# Shaping a nanobody against an actinomycete peptidase domain

A phenylalanine near the target's N-terminus stands out at this site, surrounded by aromatic side chains from the starting nanobody. The target is a peptidase S24/S26A/S26B/S26C domain-containing protein from Actinomycetes, possibly just one domain of it. All structures and outcomes here are computed, with each change judged from a modelled interface rather than measured.

Target sequence: MSLPFGIAVVRGTSMEPTYVEGDRLVVRYTQRVRQGRPHVVHLPDGPDGPRPVAVKRITRRDGGGWWLSSDNPDGTDSRQFGPVGPQAVLGVVLFRLPRHGRISHP

Starting nanobody: QVQLQESGGGLVQAGGSLRLSCAASGQTDGIDLMGWFRQAPGKEREFVALINWSDGRTYYADSVQGRFTISRDNAETTVYLQMNSLKPEDTAVYYCAAFDERQARVELSHFYWGQGTQVTVSS

Modelled complex:
């Protein structure tokens, strides 16, 4: 039986400067949102098909869903695709493990 | 497949100490994180401590910082948790956890888990 914790590896630049490519994040898999924190989410399909699972900050409730924000202003987030439904939320980031073992906190 | 075996749990009075051990077996050469989570009755499982196998860096929950020490056996895939200054609030089942970096995927990355060992701290 799998318990509800895992590791997400950051890909790309959408959460810079908070997270950088290769950072490892300890995640609790849950649909329960901790507003203001980074989460692992399924993004809506893009024009070219399914988008990957991503890390985004959930900043507020918006209607029946949640508003996603990239910490990098150039990243894709709800400014482009609107809020996501509750089923898109896969987990909450608990803390970061730096790629090189340097001290850092979420 | 990785299997984890905890030992060292028990009953101790507040202020006391216990040392937990967890030995990993099976395909352990890819493990890059090991550590401990705990679950008190009626509460969700929570993080306690992790050690990064490649560089030895340690990470602790705020509630145990300064009281608990995670360490490893460099020769084997074994992790220890030295628990000092124990409080009744530390009463929980303690679970060993391990992560194999070769299985890292955003959607499906999960820790391997042991069966747990009970720690009970009486006042």
């Amino acid at each position: 039986m799998s318990l509800p914790f895992g590791i997400a590896v950051v890909r790309g630049t959408s959460m810079e400067p908070t997270y950088v490519e290769g950072d490892r994040l300890v995640v609790r898999y849950t649909q329960r949102v901790r507003q203001g924190r980074p989460h692992v989410v399924h993004l809506p399909d893009g024009p070219d098909g399914p988008r990957p699972v991503a890390v985004k900050r959930i900043t507020r409730r918006d209607g029946g869903g949640w508003w996603l924000s990239s910490d990098n202003p150039d990243g894709t987030d709800s400014r482009q695709f609107g809020p996501v439904g509750p089923q898109a939320v896969l987990g909450v980031v608990l803390f970061r493990l730096p790629r090189h073992g340097r001290i850092s906190h979420p | 497949q990785v299997q984890l075996q905890e030992s060292g749990g028990g009953l101790v009075q507040a202020g006391g100490s216990l040392r937990l051990s967890c030995a990993a077996s099976g395909q352990t050469d890819g493990i890059d994180l090991m550590g401990w989570f705990r679950q008190a009755p009626g509460k969700e499982r929570e993080f306690v401590a992790l050690i990064n196998w490649s560089d030895g860096r340690t990470y602790y929950a705020d509630s145990v910082q300064g009281r608990f020490t995670i360490s490893r056996d460099n020769a084997e895939t074994t992790v220890y948790l030295q628990m000092n200054s124990l409080k009744p609030e530390d009463t929980a089942v303690y679970y060993c956890a391990a992560f194999d970096e070769r299985q890292a995927r955003v959607e499906l990355s999960h820790f391997y888990w042991g069966q747990g060992t009970q720690v009970t701290v009486s006042s």

Numbering runs sequentially along each chain, not by an antibody scheme. Residues belong to the binder unless marked as the target's. Each mutant is built on and compared with the incumbent, the best design so far, and its swaps carry forward only if it wins.

## 1. Positions 57 and 107

What does p.Arg57Ser/p.Glu107Ser do? Arg57 in CDR2 lies along target Gly101 to Ile103, hydrogen-bonding to the backbone, while Glu107 in CDR3 meets target Val53.

Result: A predicted loss. The mutant cannot be placed reliably, perhaps because serine is too short to reach these partners.

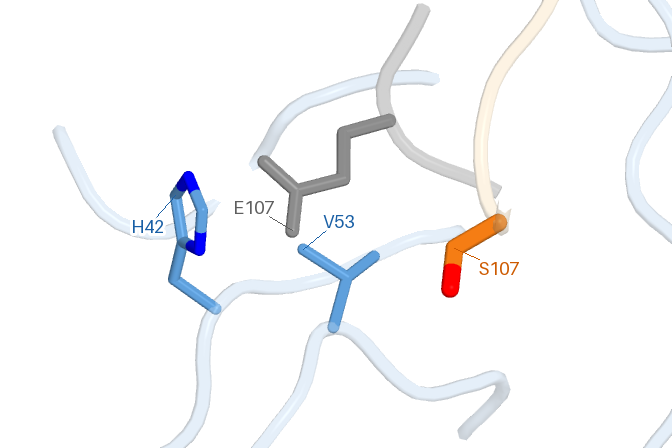
The p.Glu107Ser swap, overlaid on the incumbent's pose near target His42 and Val53, with the old side chain gray, the new orange and target residues blue. Dashes in these pictures mark polar contacts in a single prediction; a bond that most other predictions lack is treated as absent in the text.

## 2. Positions 109 and 111

How does p.Ser109Thr/p.Phe111Val fare in CDR3? Ser109 hydrogen-bonds to target Ile7's backbone and, through its own backbone, to target Tyr29. Phe111 covers target Phe5, Gly6 and Ile7.

Result: The prediction is a loss, with no dependable pose. Threonine's branch may crowd the strand, or valine may cover too little of it.

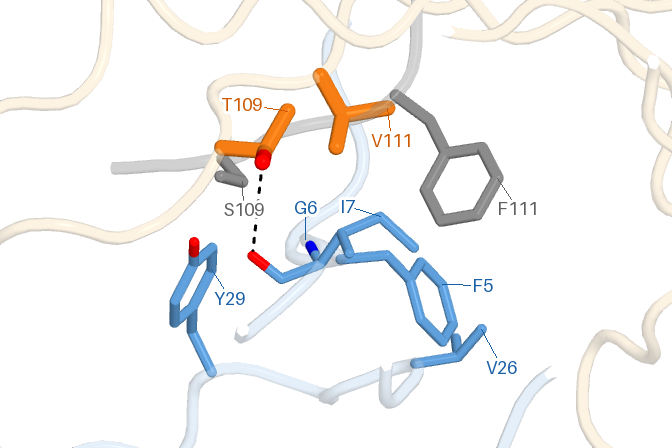
The p.Ser109Thr/p.Phe111Val swaps beside target Phe5, Gly6, Ile7 and Tyr29.

## 3. Positions 59 and 99

What follows from p.Tyr59Lys/p.Phe99Tyr? Tyr59 in CDR2 rests against target Leu97 and Pro98, and Phe99 in CDR3 against target Ile7.

Result: A predicted gain makes this the incumbent. Lys59 meets target Phe95 and Leu97, which may suit its long hydrocarbon stem, and Tyr99 keeps its predecessor's contact. Asn52 gains a hydrogen bond to target Arg24, and Arg57 moves its bond to target Arg99's backbone. Neither swap can be credited alone.

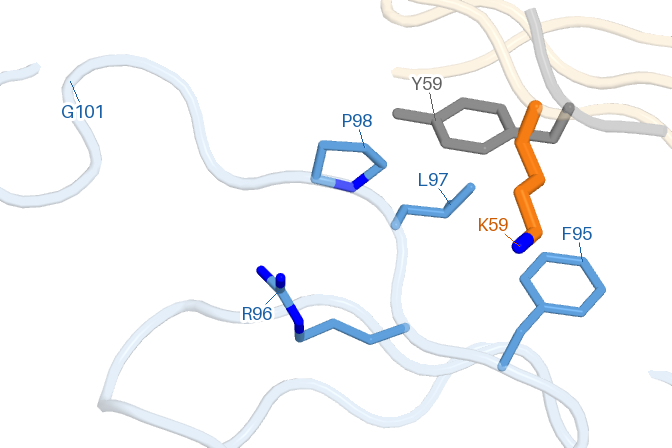
The p.Tyr59Lys swap near target Phe95, Leu97 and Pro98.

## 4. Positions 101, 104 and 105

How does CDR3 respond to p.Glu101Ile/p.Ala104Asp/p.Arg105Leu? Glu101 and Ala104 have no lasting target contact, and Arg105 sits near the likewise positive target Arg11.

Result: The model predicts a gain, and all three swaps carry forward. Asp104 touches target Val9 and forms a salt bridge with target Arg24, while Ile101 and Leu105 find no regular partner. Better charge matching plausibly outweighs losing the new hydrogen bonds from Asn52 and Arg57.

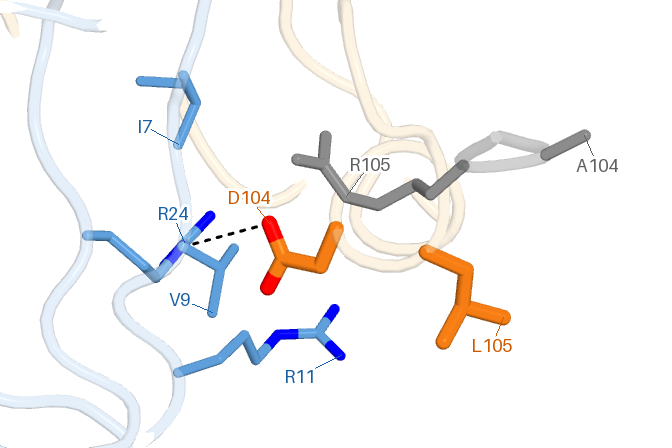
The p.Ala104Asp/p.Arg105Leu swaps near target Val9, Arg11 and Arg24, with the old binder overlaid on the new pose.

## 5. Positions 30 and 106

What comes of p.Gly30Ser/p.Val106Leu? Neither Gly30 in CDR1 nor Val106 in CDR3 consistently touches the target.

Result: This mutant becomes the incumbent with a predicted gain. The new residues make no consistent contact either, so the contacts leave the gain unexplained.

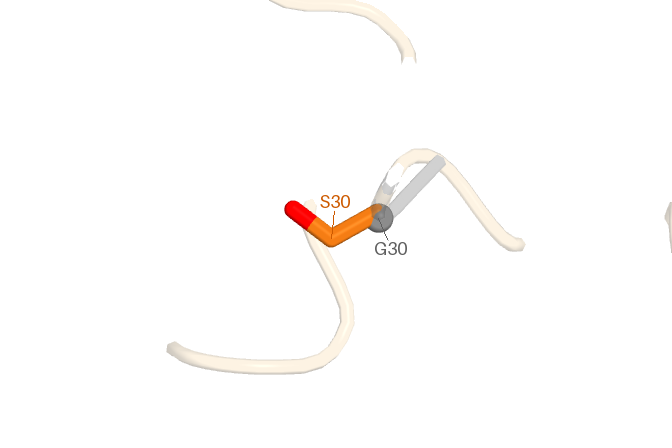
The p.Gly30Ser swap, with no target residue close enough to draw.

## 6. Positions 52 and 109

What is the effect of p.Asn52Lys/p.Ser109Pro? Asn52 in CDR2 grazes target Arg24 and His100, and Ser109 links target Ile7 and Tyr29.

Result: A loss is predicted. Lys52 reaches target His100, but Pro109, lacking a hydroxyl, keeps only the bond to target Tyr29. That may contribute, as may contacts lost by Arg57, Asp104 and Glu107.

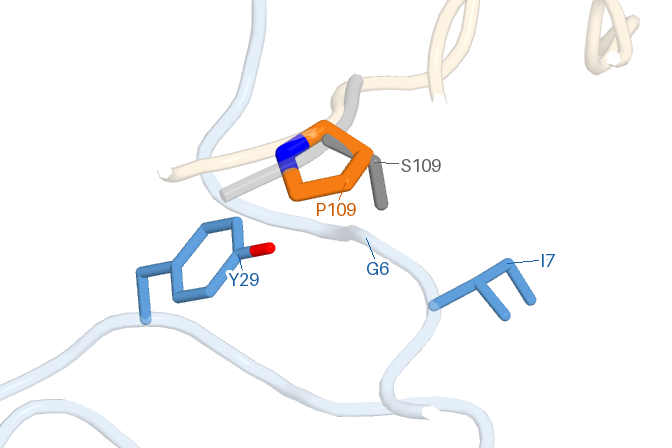
The p.Ser109Pro swap beside target Gly6, Ile7 and Tyr29.

## 7. Positions 54 and 109

Where does p.Ser54Arg/p.Ser109Asp lead? Ser54 in CDR2 has no regular target partner, whereas Ser109 bonds to target Ile7's backbone.

Result: To a large predicted loss, with the pose uncertain. Aspartate may fit poorly against the strand, and Arg54 adds positive charge near an arginine-rich site.

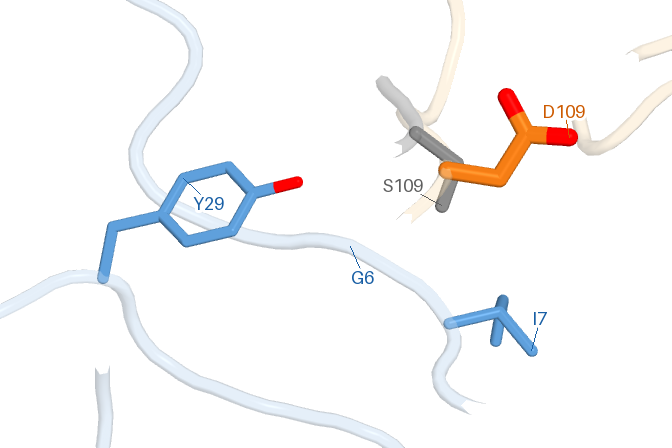
The p.Ser109Asp swap beside target Gly6, Ile7 and Tyr29.

## 8. Positions 99, 105 and 109

What happens with p.Tyr99Trp/p.Leu105Pro/p.Ser109Leu? Tyr99 and Ser109 both engage target Ile7, while Leu105 has no stable contact.

Result: The predicted loss is large, and no reliable pose emerges. Bulkier side chains could crowd target Ile7, and proline could distort CDR3.

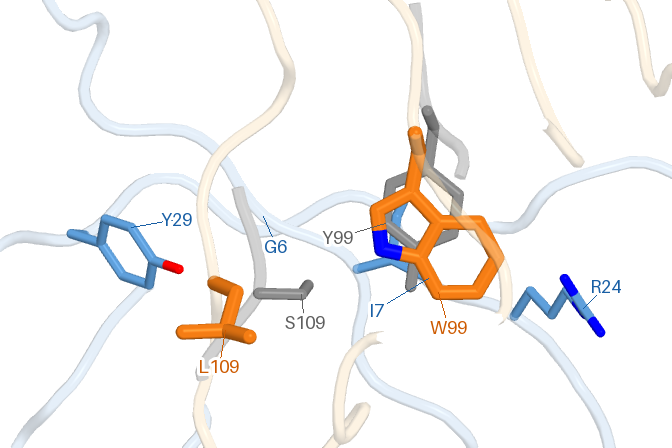
The p.Tyr99Trp/p.Ser109Leu swaps near target Ile7, Arg24 and Tyr29.

## 9. Positions 55 and 104

How does lengthening two acids, p.Asp55Glu/p.Asp104Glu, play out? Asp55 in CDR2 brushes target His100, and Asp104 meets target Val9 and Arg24.

Result: A large predicted loss. Yet Glu104 keeps those contacts, including the salt bridge, Glu55 hydrogen-bonds to target His100, and Phe111 gains a backbone bond with target Phe5. The contacts do not explain the outcome.

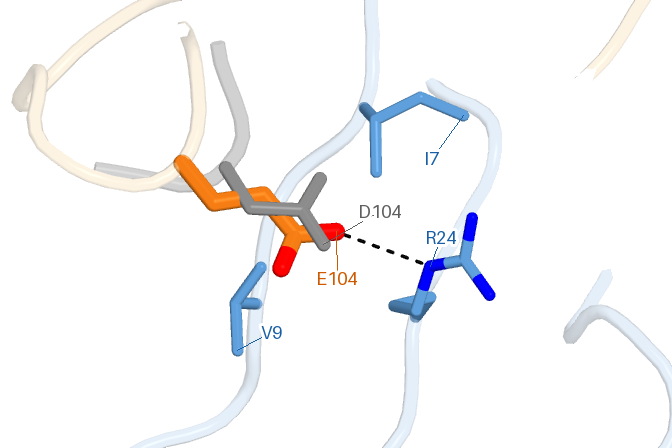
The p.Asp104Glu swap near target Ile7, Val9 and Arg24.

## 10. Positions 59 and 111

What does p.Lys59Val/p.Phe111Tyr bring? Lys59 leans on target Phe95, and Phe111 spans target Phe5 to Ile7.

Result: It brings a large predicted loss and no trustworthy pose. Valine may lack the reach, or tyrosine's hydroxyl may sit badly on this nonpolar patch.

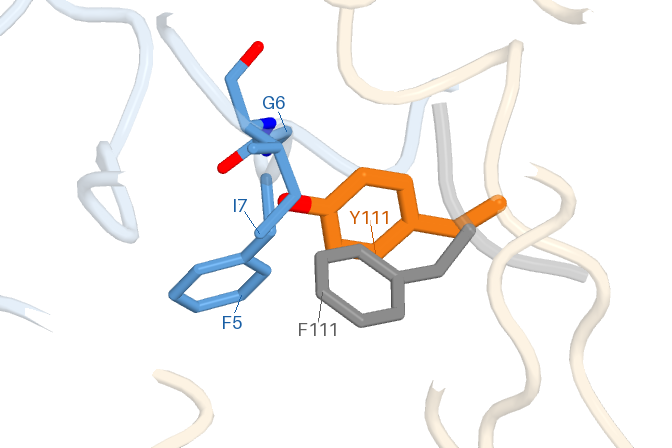
The p.Phe111Tyr swap, overlaid on the incumbent's pose at target Phe5, Gly6 and Ile7.

## 11. Positions 58 and 111

How does p.Thr58Trp/p.Phe111Val compare? Thr58 in CDR2 only skims target Pro98, while Phe111 lies across target Phe5 to Ile7.

Result: The model gives a large loss and cannot settle on a pose. As in mutant 2, removing the ring is a plausible cause, though tryptophan's bulk could also matter.

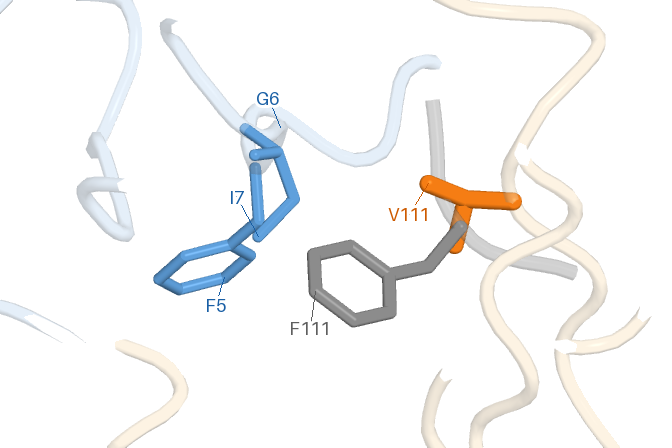
The p.Phe111Val swap, overlaid on the incumbent's pose at target Phe5, Gly6 and Ile7.

## 12. Positions 101 and 104

What do two glycines, p.Ile101Gly/p.Asp104Gly, do to CDR3? Ile101 grazes target Arg24, with which Asp104 forms a salt bridge.

Result: A large loss is predicted. Gly101 has no lasting contact, Gly104 merely brushes target Arg11, and Ser109 now bonds to target Ile7 through its backbone instead. The missing salt bridge and a floppier loop may both count.

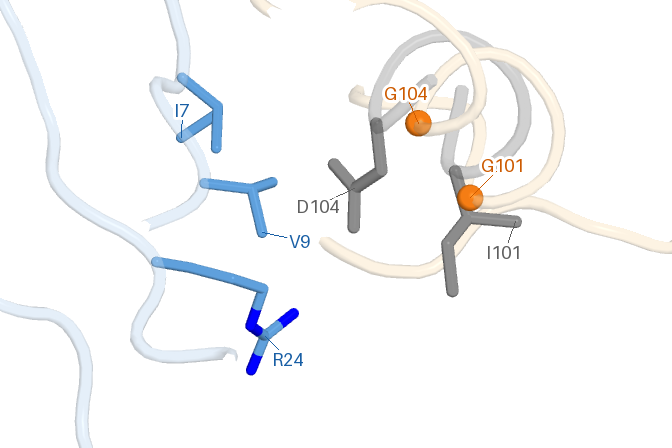
The p.Ile101Gly/p.Asp104Gly swaps near target Ile7, Val9 and Arg24.

## 13. Positions 99, 104 and 107

What results from p.Tyr99His/p.Asp104Ala/p.Glu107Pro? Tyr99 touches target Ile7, Asp104 pairs with target Arg24, and Glu107 hydrogen-bonds to target Val53's backbone.

Result: The mutant takes a large predicted loss. His99 keeps its contact, but Ala104 disengages and Pro107 only skims target Ala8 and Val9. Leu108's new packing against target Ala8 and Val40 apparently cannot replace the polar links.

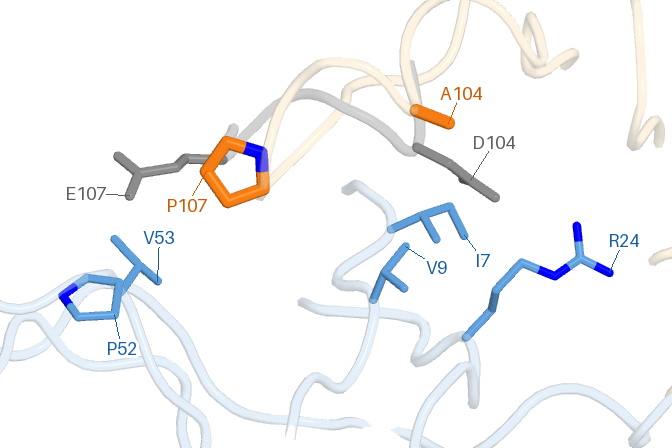
The p.Asp104Ala/p.Glu107Pro swaps near target Val9, Arg24 and Val53.

## 14. Positions 32, 55 and 109

How does p.Asp32Thr/p.Asp55Pro/p.Ser109Ala perform? Asp32 in CDR1 forms a salt bridge with target Arg24, Asp55 brushes target His100, and Ser109 links target Ile7 and Tyr29.

Result: The computed loss is large. Thr32 and Pro55 make no regular contact, while Ala109 holds both partners through backbone bonds. The lost salt bridge is a likely contributor, perhaps along with serine's hydroxyl.

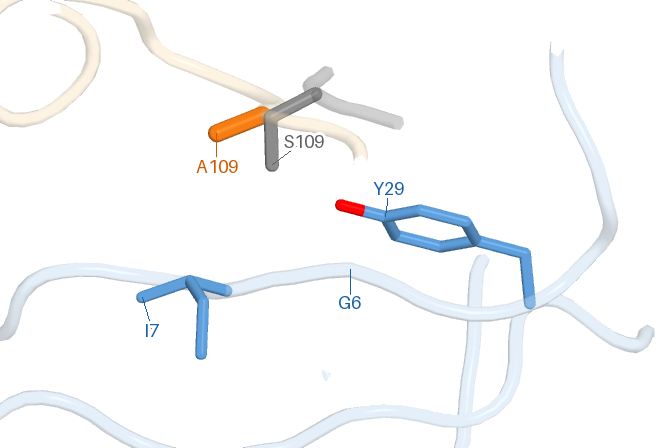
The p.Ser109Ala swap beside target Gly6, Ile7 and Tyr29.

## 15. Positions 50 and 108

What changes with p.Leu50Tyr/p.Leu108Glu? Leu50 in CDR2 sits against target Phe95, and Leu108 in CDR3 against target Tyr29.

Result: A large predicted loss leaves the pose unresolved. Tyrosine may be too bulky here, and glutamate puts charge where a nonpolar side chain met a ring.

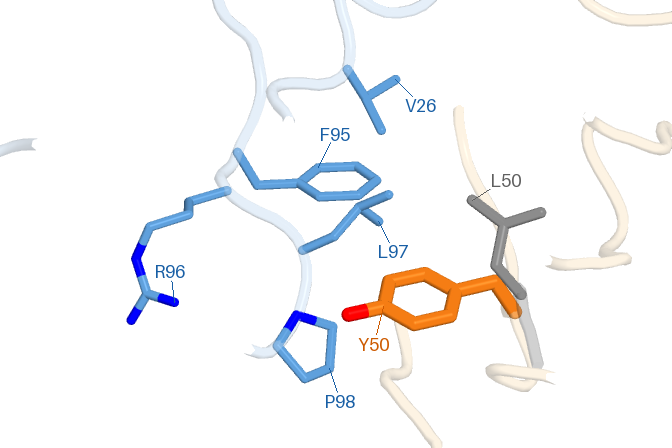
The p.Leu50Tyr swap near target Val26, Phe95 and Leu97.

## 16. Positions 99 and 110

What about p.Tyr99His/p.His110Thr? Tyr99 rests on target Ile7, and His110 in CDR3 lightly touches target Phe5 and Tyr29.

Result: The prediction shows a large loss. His99 keeps the packing and adds a hydrogen bond to target Arg24, while Thr110's contacts stay faint. These contacts offer no clear reason.

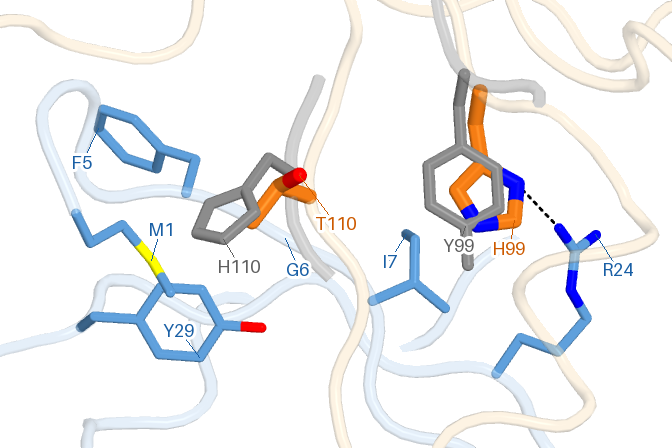
The p.Tyr99His/p.His110Thr swaps near target Phe5, Ile7, Arg24 and Tyr29.

## 17. Positions 104 and 107

How does p.Asp104Leu/p.Glu107Ser turn out? Asp104 meets target Val9 and Arg24, and Glu107 engages target Val53.

Result: A large predicted loss follows. Leu104 still touches target Val9 but cannot form the salt bridge, and Ser107 loses hold of the target. Nonpolar packing seems insufficient to replace these acids.

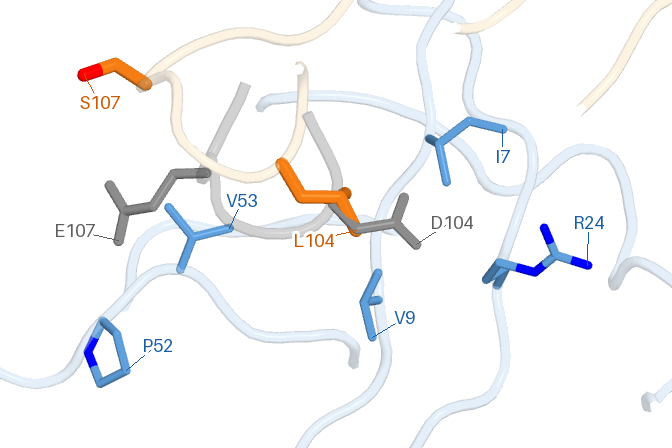
The p.Asp104Leu/p.Glu107Ser swaps near target Val9, Arg24 and Val53.

## What this target wants from a binder

Mutant 5 is the overall best, carrying the swaps from mutants 3, 4 and 5. It shows a large predicted gain over the start, with a moderately confident interface.

Final nanobody: QVQLQESGGGLVQAGGSLRLSCAASGQTDSIDLMGWFRQAPGKEREFVALINWSDGRTKYADSVQGRFTISRDNAETTVYLQMNSLKPEDTAVYYCAAYDIRQDLLELSHFYWGQGTQVTVSS

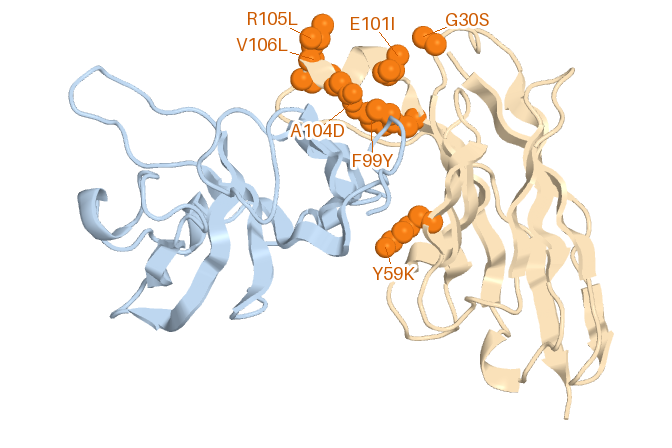
The whole final complex, target pale blue and binder pale orange, with side chains that differ from the start as orange spheres.

Every mutant combines swaps, so preferences at single positions are inferences. The predictions favor aromatic cover for the target's strand from Phe5 to Ile7, supplied by Tyr99, Phe111 and the untested framework residues Phe37 and Trp113. Beside it they favor a small hydroxyl side chain, Ser109, with Leu108 against target Tyr29. Target Phe95 takes nonpolar contact from Phe47, Leu50 and probably the stem of Lys59.

Around this core, the predictions favor Asp32 and Asp104 at target Arg24, Glu107 reaching target Val53's backbone, and Arg57 along the target's C-terminal loop. The untested framework residue Glu44 pairs with target Arg28.

They argue against replacing Ser109 or Phe111, even conservatively, against removing those acids, and tentatively against histidine at 99, a longer acid at 104 or positive charge near target Arg11.